User: The target is a thioredoxin family protein from a Bacteroidales bacterium: MRKIFLLCMFFCPLQLLNSQNTYIVTYDTILKQEILIGRLNKNDLMNSDFAEYFYLYHEAYKPEVGIINKLKHLINDVNITIVMGTWCSDSQEQIPKFYKIINLLEYDENKILLIGVDKKKQAREYESLVQSLNIEKIPTFIFYKDEKEISRIIESPETTLEMDMLKILNK
The starting design is a 63-residue minibinder: DLMEIARRAAARLLALMRERRRRRRGRRGRHRRRREREEERLAVRIFVRLLRAMRREQRRQQQ

Here is the predicted structure of the unmutated complex.
């Protein structure tokens, strides 16, 4: 009885700490707009000025059904890291399309590490990781199996996003 | 909600534009795909400006 009560008291402070944002909204004086920097999820994008780009591209995009069906068998053991900029037109186009694809795949979004950067690729506590990834252009989608990078899509796909993903994962 | 209806309408118009470009198949080159992407981005910028203006008006009416 008393030990259980003490555990509940200790967990409450930890839950408050875990509710802090993993990203910031900052004003970029060169871009003259607010941008999101740090670890993001889909809801963070939807609660920002990025939301309008997300709605438009996500709803309008129709991935090829045959490719989606093939990807369903290949995606389950894959982790994905994404480096993007909410200010970047390529990110504004490709990120919503990517989320349309993974929604159709019923992919676990918790297996996505989504990182927002500024023009200097600053990323708060994820800056060392971003530097180690050798990001040249954004967005960059990095695909992993067993913690090993198997390939990446840089800036925009060569064909369609889902076809490029199939080529990567069908190896 | 009026904003949700407007978002869906804009997305339908964008989707129709994409379908019309696909049906006009001809040369499959990097220049054609790049031109089509640039046209799509222009349309998206217009729709975003309209949707943001509607959102600002909606917030003003709720004050």
């Amino acid at each position: 009885m008393r030990k259980i009560f003490l555990l509940c008291m200790f967990f409450c402070p930890l839950q408050l700490l875990n509710s802090q944002n993993t990203y910031i909204v900052t004003y970029d004086t060169i871009l003259k707009q607010e941008i999101l920097i740090g670890r993001l999820n889909k809801n963070d994008l939807m609660n920002s000025d990025f939301a309008e780009y997300f709605y438009l591209y996500h709803e309008a995009y129709k991935p090829e059904v045959g490719i989606i069906n093939k990807l369903k068998h290949l995606i389950n053991d894959v982790n994905i890291t994404i480096v993007m900029g909410t200010w970047c037109s390529d990110s504004q186009e490709q990120i919503p399309k990517f989320y349309k694809i993974i929604n159709l795949l019923e992919y676990d979004e918790n297996k996505i590490l989504l990182i927002g950067v500024d023009k200097k690729k600053q990323a708060r506590e994820y800056e060392s990781l971003v530097q180690s990834l050798n990001i040249e252009k954004i967005p960059t989608f990095i695909f992993y199996k067993d913690e090993k990078e198997i390939s990446r899509i840089i800036e925009s796909p060569e064909t369609t996003l889902e076809m490029d993903m199939l080529k990567i994962l069908n190896k | 909600d009026l904003m949700e209806i407007a978002r869906r309408a804009a997305a339908r118009l964008l989707a129709l534009m994409r379908e019309r470009r696909r049906r006009r198949r001809g040369r499959r080159g990097r220049h054609r795909r790049r031109r089509e992407r640039e046209e799509e981005r222009l349309a998206v910028r217009i729709f975003v400006r309209l949707l943001r203006a509607m959102r600002r008006e909606q917030r003003r009416q709720q004050q």
Where do they meet?

Advisor: Two binder helices lie against a largely helical site. On the first, Ala11, Leu14 and Ala15 cover the target's Leu56, Glu59 and Ala60. On the second, Val44, Val48 and Leu51 follow the target's Glu52, Tyr53, Leu56 and Tyr57, while Arg37 and Arg41 form salt bridges with its Asp90 and Glu93. All structures and outcomes here are computed, not measured, and real binding may differ.

User: The first round edits the binder's second helix, Phe47→Gln. What happens?

Advisor: The modelled interaction stays about the same, so the starting design remains the reference, the best so far. Phenylalanine only grazes the target's Leu56, as does glutamine, suggesting that the aromatic ring contributes little.

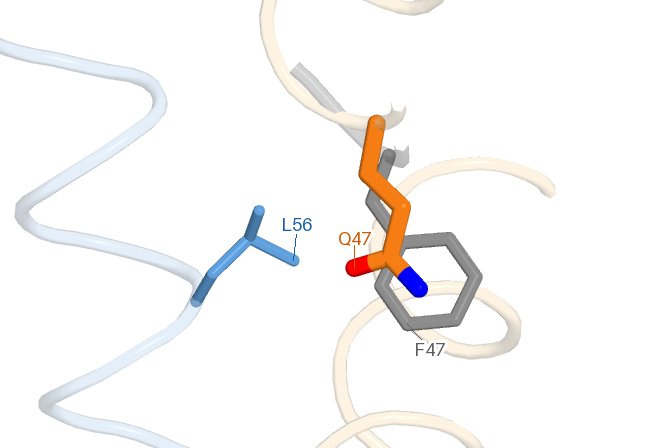
Phe47→Gln beside the target's Leu56, with the old side chain gray, the new one orange and target residues blue. These views use one predicted model apiece and draw its polar contacts as dashes; the text counts only contacts that most of the models share.

User: What about Ala10→Tyr with Arg41→Tyr, one on each helix?

Advisor: The modelled interaction gets far weaker, and both are discarded. Ala10 lightly touches the target's Leu56, while Arg41 hydrogen-bonds to its Ser89 and pairs with Asp90 and Glu93. The variant cannot be placed reliably, so its contacts are unknown. Either ring might crowd the interface.

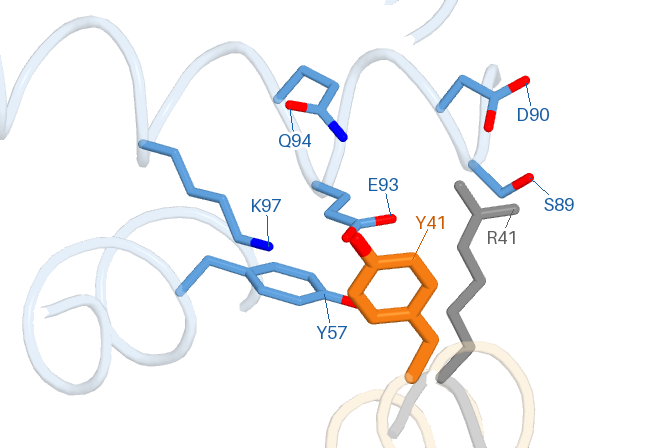
Arg41→Tyr, laid onto the earlier design's pose, with the target's Tyr57, Ser89, Asp90, Glu93, Gln94 and Lys97.

User: And Glu19→Asn, on the first helix?

Advisor: It weakens the modelled interaction and is dropped. Glutamate just reaches the target's Lys62, whereas asparagine has no lasting partner. So faint a contact explains little, though asparagine also suits helices less well.

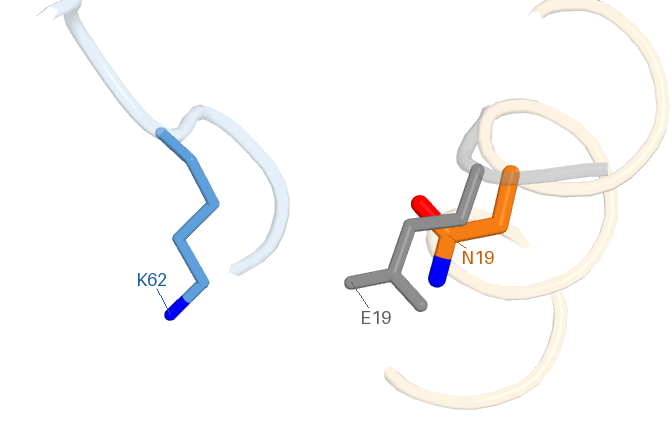
Glu19→Asn near the target's Lys62.

User: How does Arg7→Tyr on the first helix fare with Val44→Leu on the second?

Advisor: The modelled interaction is weaker, so the reference stands. Tyr7 keeps arginine's contact with the target's Tyr55 and adds a hydrogen bond to its Glu52. Leu44 retains the target's Tyr53 and Tyr57 and reaches Leu56. However, the binder's Leu14 loses the target's Ala60. Extra contacts need not mean a better fit, and this round cannot separate the edits.

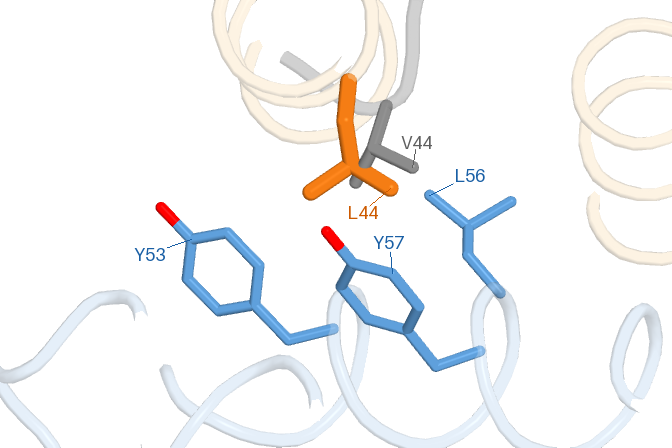
Val44→Leu among the target's Tyr53, Leu56 and Tyr57.

User: What comes of Arg41→His and Phe47→Val, both on the second helix?

Advisor: The modelled interaction gets stronger, and this becomes the reference. His41 preserves arginine's contacts with the target's Ser89 and Asp90, but replaces the salt bridges with a hydrogen bond to Glu93. Val47 gives up the faint touch on the target's Leu56, and the binder's Leu14 gains the target's Tyr57. A compact hydrogen-bonding ring may suit this polar patch, but neither edit is tested alone.

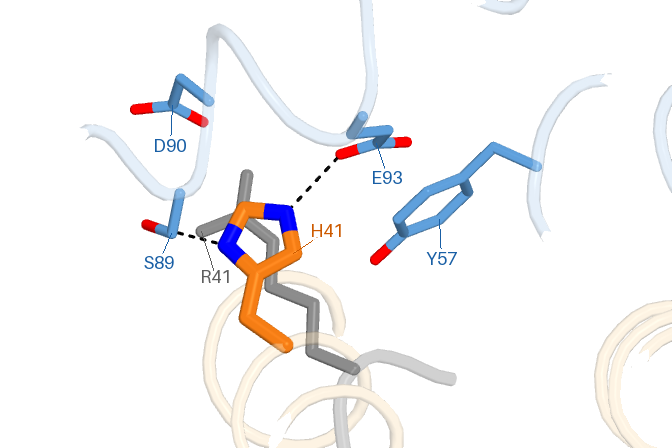
Arg41→His with the target's Tyr57, Ser89, Asp90 and Glu93.

User: What do Leu14→Phe on the first helix and Arg37→Met on the second do?

Advisor: They make the modelled interaction much weaker and are left behind. In the reference, Leu14 nestles against the target's Tyr57 and Ala60, and Arg37 pairs with its Asp90 and hydrogen-bonds to Ser156. No dependable arrangement emerges for the variant. Phenylalanine may be too bulky, methionine cannot form the salt bridge, and either could be responsible.

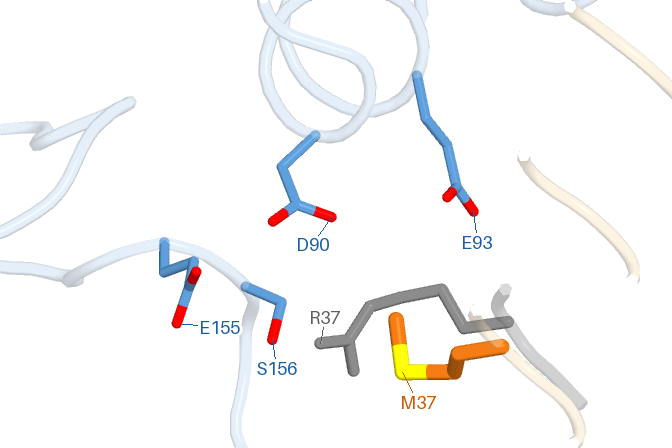
Arg37→Met with the target's Asp90, Glu93, Glu155 and Ser156.

User: And Arg37→Lys alone?

Advisor: The modelled interaction holds about level, and Arg37 stays. Lysine keeps the salt bridge to the target's Asp90 but loses its Ser156. This suggests that the positive charge matters more than the serine contact.

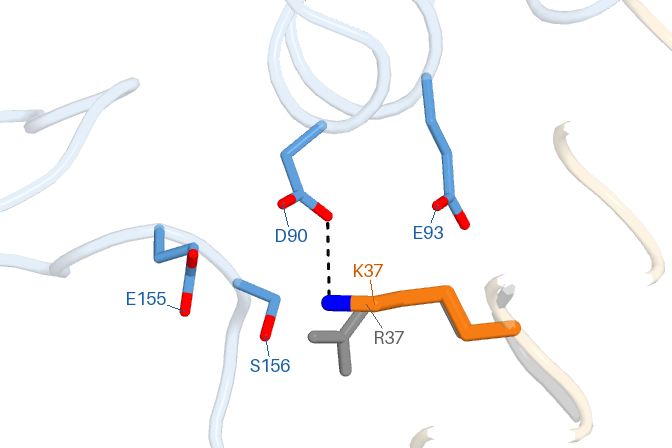
Arg37→Lys with the target's Asp90, Glu93, Glu155 and Ser156.

User: What about the same swap earlier in that helix, Arg33→Lys?

Advisor: There is little change in the modelled interaction, so it is not adopted. Arginine has no regular partner, while lysine hydrogen-bonds to the backbone of the target's Glu158. An exposed bond to a loop may gain little over bonding with water.

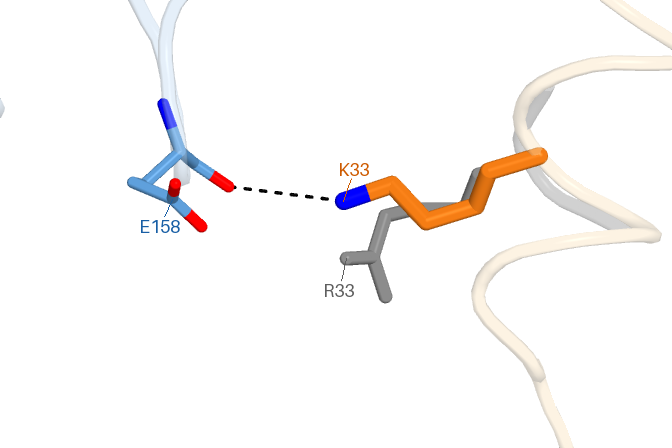
Arg33→Lys near the target's Glu158.

User: How do Ala10→Leu and Ala15→Trp do on the first helix?

Advisor: The modelled interaction weakens, and both alanines stay. Ala10 brushes the target's Leu56 and Ala15 its Ala60, yet neither replacement finds a stable contact. The binder's Leu14 also loses the target's Ala60. The added bulk may shift the helix, though the responsible edit is unclear.

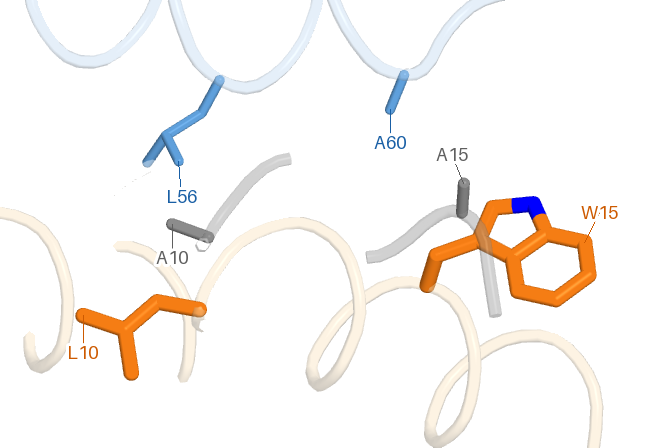
Ala15→Trp and Ala10→Leu with the target's Leu56 and Ala60.

User: What does Val44→Leu do by itself?

Advisor: It gives a weaker modelled interaction, so valine remains. Val44 now rests against the target's Tyr53, Leu56 and Tyr57, while leucine holds only Tyr57. New polar contacts elsewhere, including the binder's Arg21 with the target's Glu93, do not compensate. Both rounds with Leu44 lose ground despite different contacts, suggesting that the shorter valine fits better.

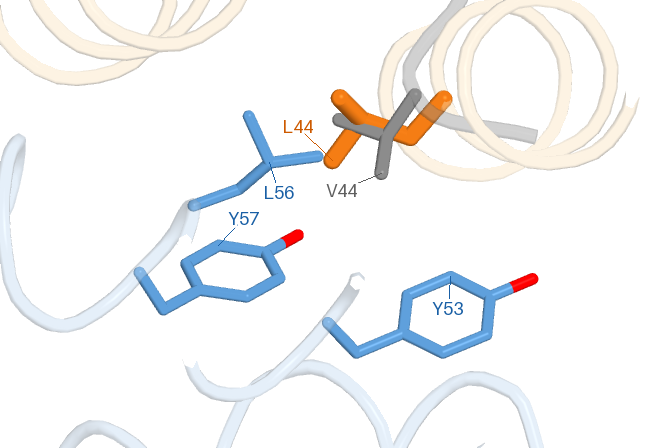
Val44→Leu with the target's Tyr53, Leu56 and Tyr57.

User: And Ala11→Val, on the first helix?

Advisor: This strengthens the modelled interaction, and Val11 joins the reference. Alanine touches the target's Glu59 and Ala60; valine keeps those and extends to Tyr55 and Leu56. Its extra methyl groups probably fill space against this nonpolar surface.

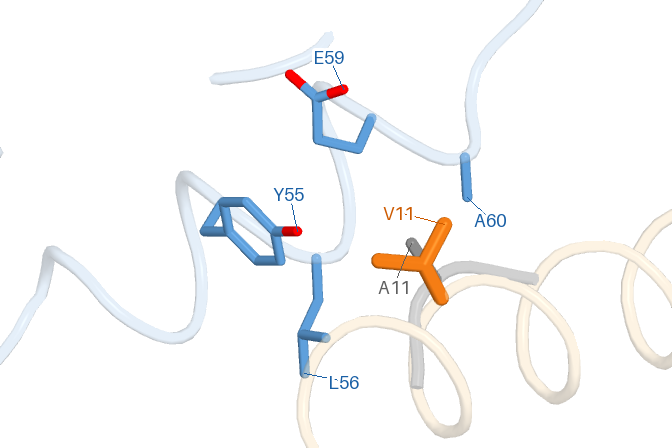
Ala11→Val among the target's Tyr55, Leu56, Glu59 and Ala60.

User: What about reversing a charge on that helix, Arg22→Glu?

Advisor: The modelled interaction is essentially unchanged, as is the reference. Arginine makes no consistent contact, and glutamate only skims the target's Tyr61 and Thr160. The position seems too peripheral for charge to matter much.

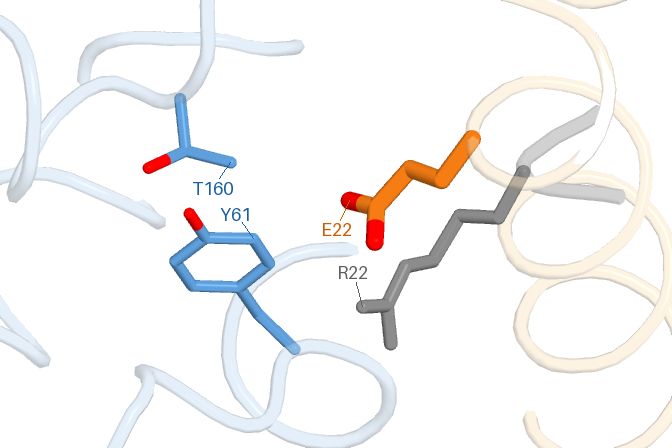
Arg22→Glu near the target's Tyr61 and Thr160.

User: And its neighbour, Arg21→Lys?

Advisor: The modelled interaction comes out similar, so Arg21 stays. Lysine loses arginine's salt bridge to the target's Glu93, while the binder's His41 settles against that glutamate. The bridge may be dispensable, or the new contact may offset it.

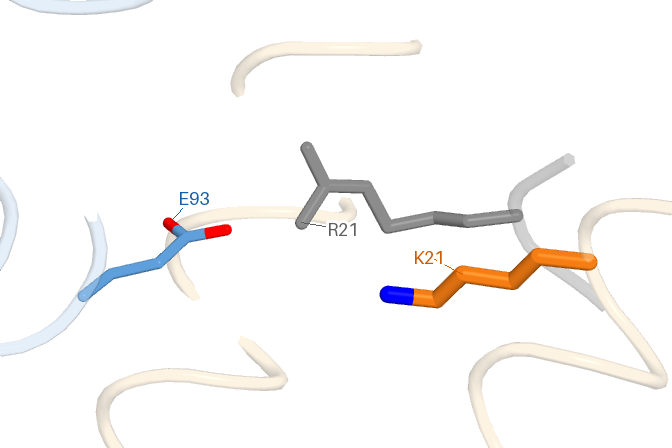
Arg21→Lys near the target's Glu93.

User: What happens with Arg18→Gln, also on the first helix?

Advisor: The modelled interaction grows stronger, making this the new reference. Arg18 has no persistent contact by now, whereas glutamine hydrogen-bonds to the target's Glu93 and Lys97. Its neutral amide both donates and accepts hydrogen bonds, which plausibly suits these opposite charges, while arginine would repel the lysine. The binder's Ala15 also closes onto the target's Ala60, and the binder's Glu40 bonds to the target's Tyr57.

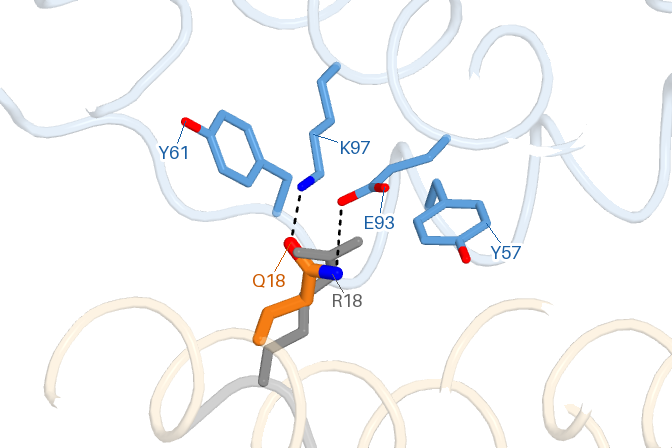
Arg18→Gln with the target's Tyr57, Tyr61, Glu93 and Lys97.

User: How about Glu40→Arg, on the second helix?

Advisor: A weaker modelled interaction results, so Glu40 is kept. Glutamate hydrogen-bonds to the target's Tyr57, despite lying near its negative Glu93. Arginine pairs with Glu93 but loses Tyr57 and approaches the positive Lys97. Although some contacts appear elsewhere, the binder's Gln18 and Arg21 lose their bonds to Glu93, and its Arg34 loses the target's Glu155. The new bridge seems to displace existing partners.

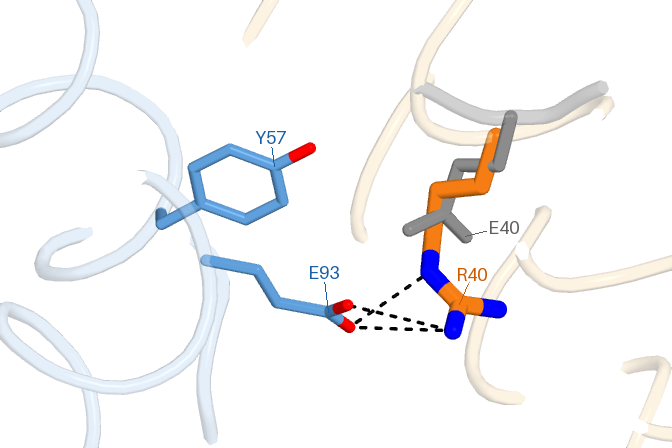
Glu40→Arg with the target's Tyr57 and Glu93.

User: What does Leu51→Ile do, further along that helix?

Advisor: It leaves the modelled interaction about where it was and is not carried forward. Leucine lies against the target's Glu52 and Leu56, and isoleucine keeps only Glu52. This position apparently tolerates either hydrophobic shape.

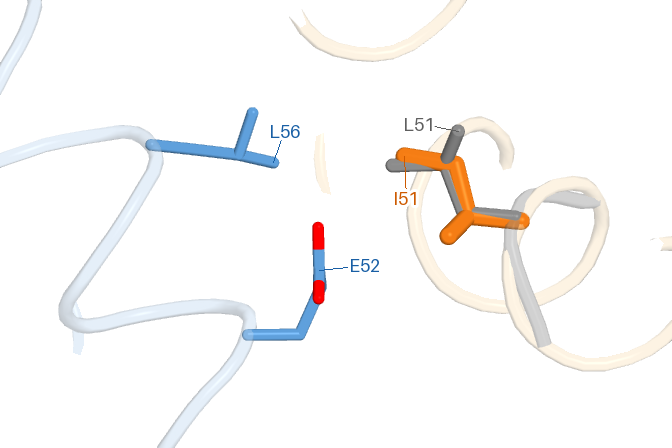
Leu51→Ile beside the target's Glu52 and Leu56.

User: And Arg30→Glu, near the start of that helix?

Advisor: The modelled interaction hardly moves, and the reference is retained. Arginine makes only glancing contact with the target's Glu158, and glutamate has no settled partner, so there is probably little to lose.

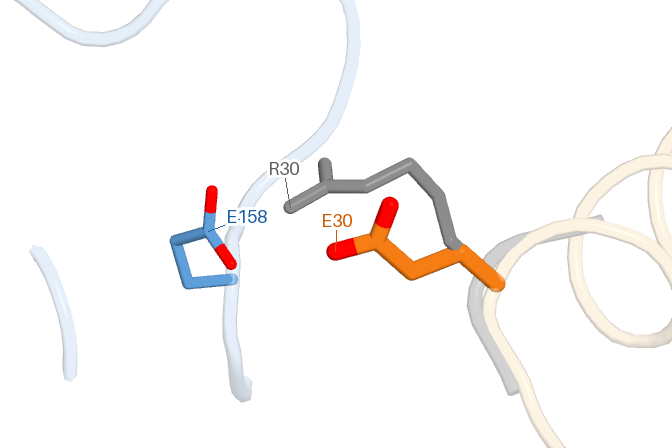
Arg30→Glu near the target's Glu158.

User: Which design comes out best overall?

Advisor: The one carrying Ala11→Val, Arg18→Gln, Arg41→His and Phe47→Val: DLMEIARRAAVRLLALMQERRRRRRGRRGRHRRRREREEEHLAVRIVVRLLRAMRREQRRQQQ
Its modelled interaction is far stronger than the starting design's, and its interface is predicted with confidence.

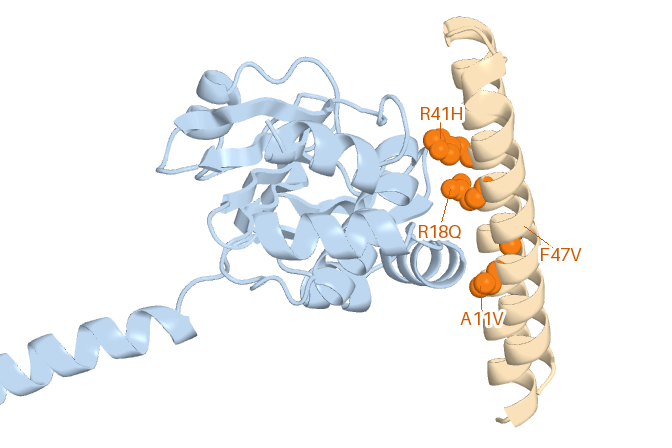
The final complex, with the target pale blue, the binder pale orange and side chains that differ from the start as orange spheres.

User: So what does this target want from a binder?

Advisor: The predictions favor modestly sized hydrophobic side chains over the target's Tyr53, Tyr55, Leu56, Tyr57 and Ala60. On the binder, that means valine at 11 and 44, alongside Leu14, Val48 and leucine or isoleucine at 51.

At the polar patch, they favor a neutral amide at binder position 18, linking the target's Glu93 and Lys97, and glutamate at 40, facing its Tyr57. Arginine or lysine at binder position 37 suits the target's Asp90. The binder's His41 bonds to the target's Ser89 and Glu93, though its benefit is seen only together with Val47. Binder positions 22, 30 and 33 appear tolerant.

The predictions argue against leucine at binder position 44, arginine at 40 and asparagine at 19. Extra bulk at 10, 14 or 15, tyrosine at 7 or 41 and methionine at 37 also look risky, but that evidence comes only from paired edits.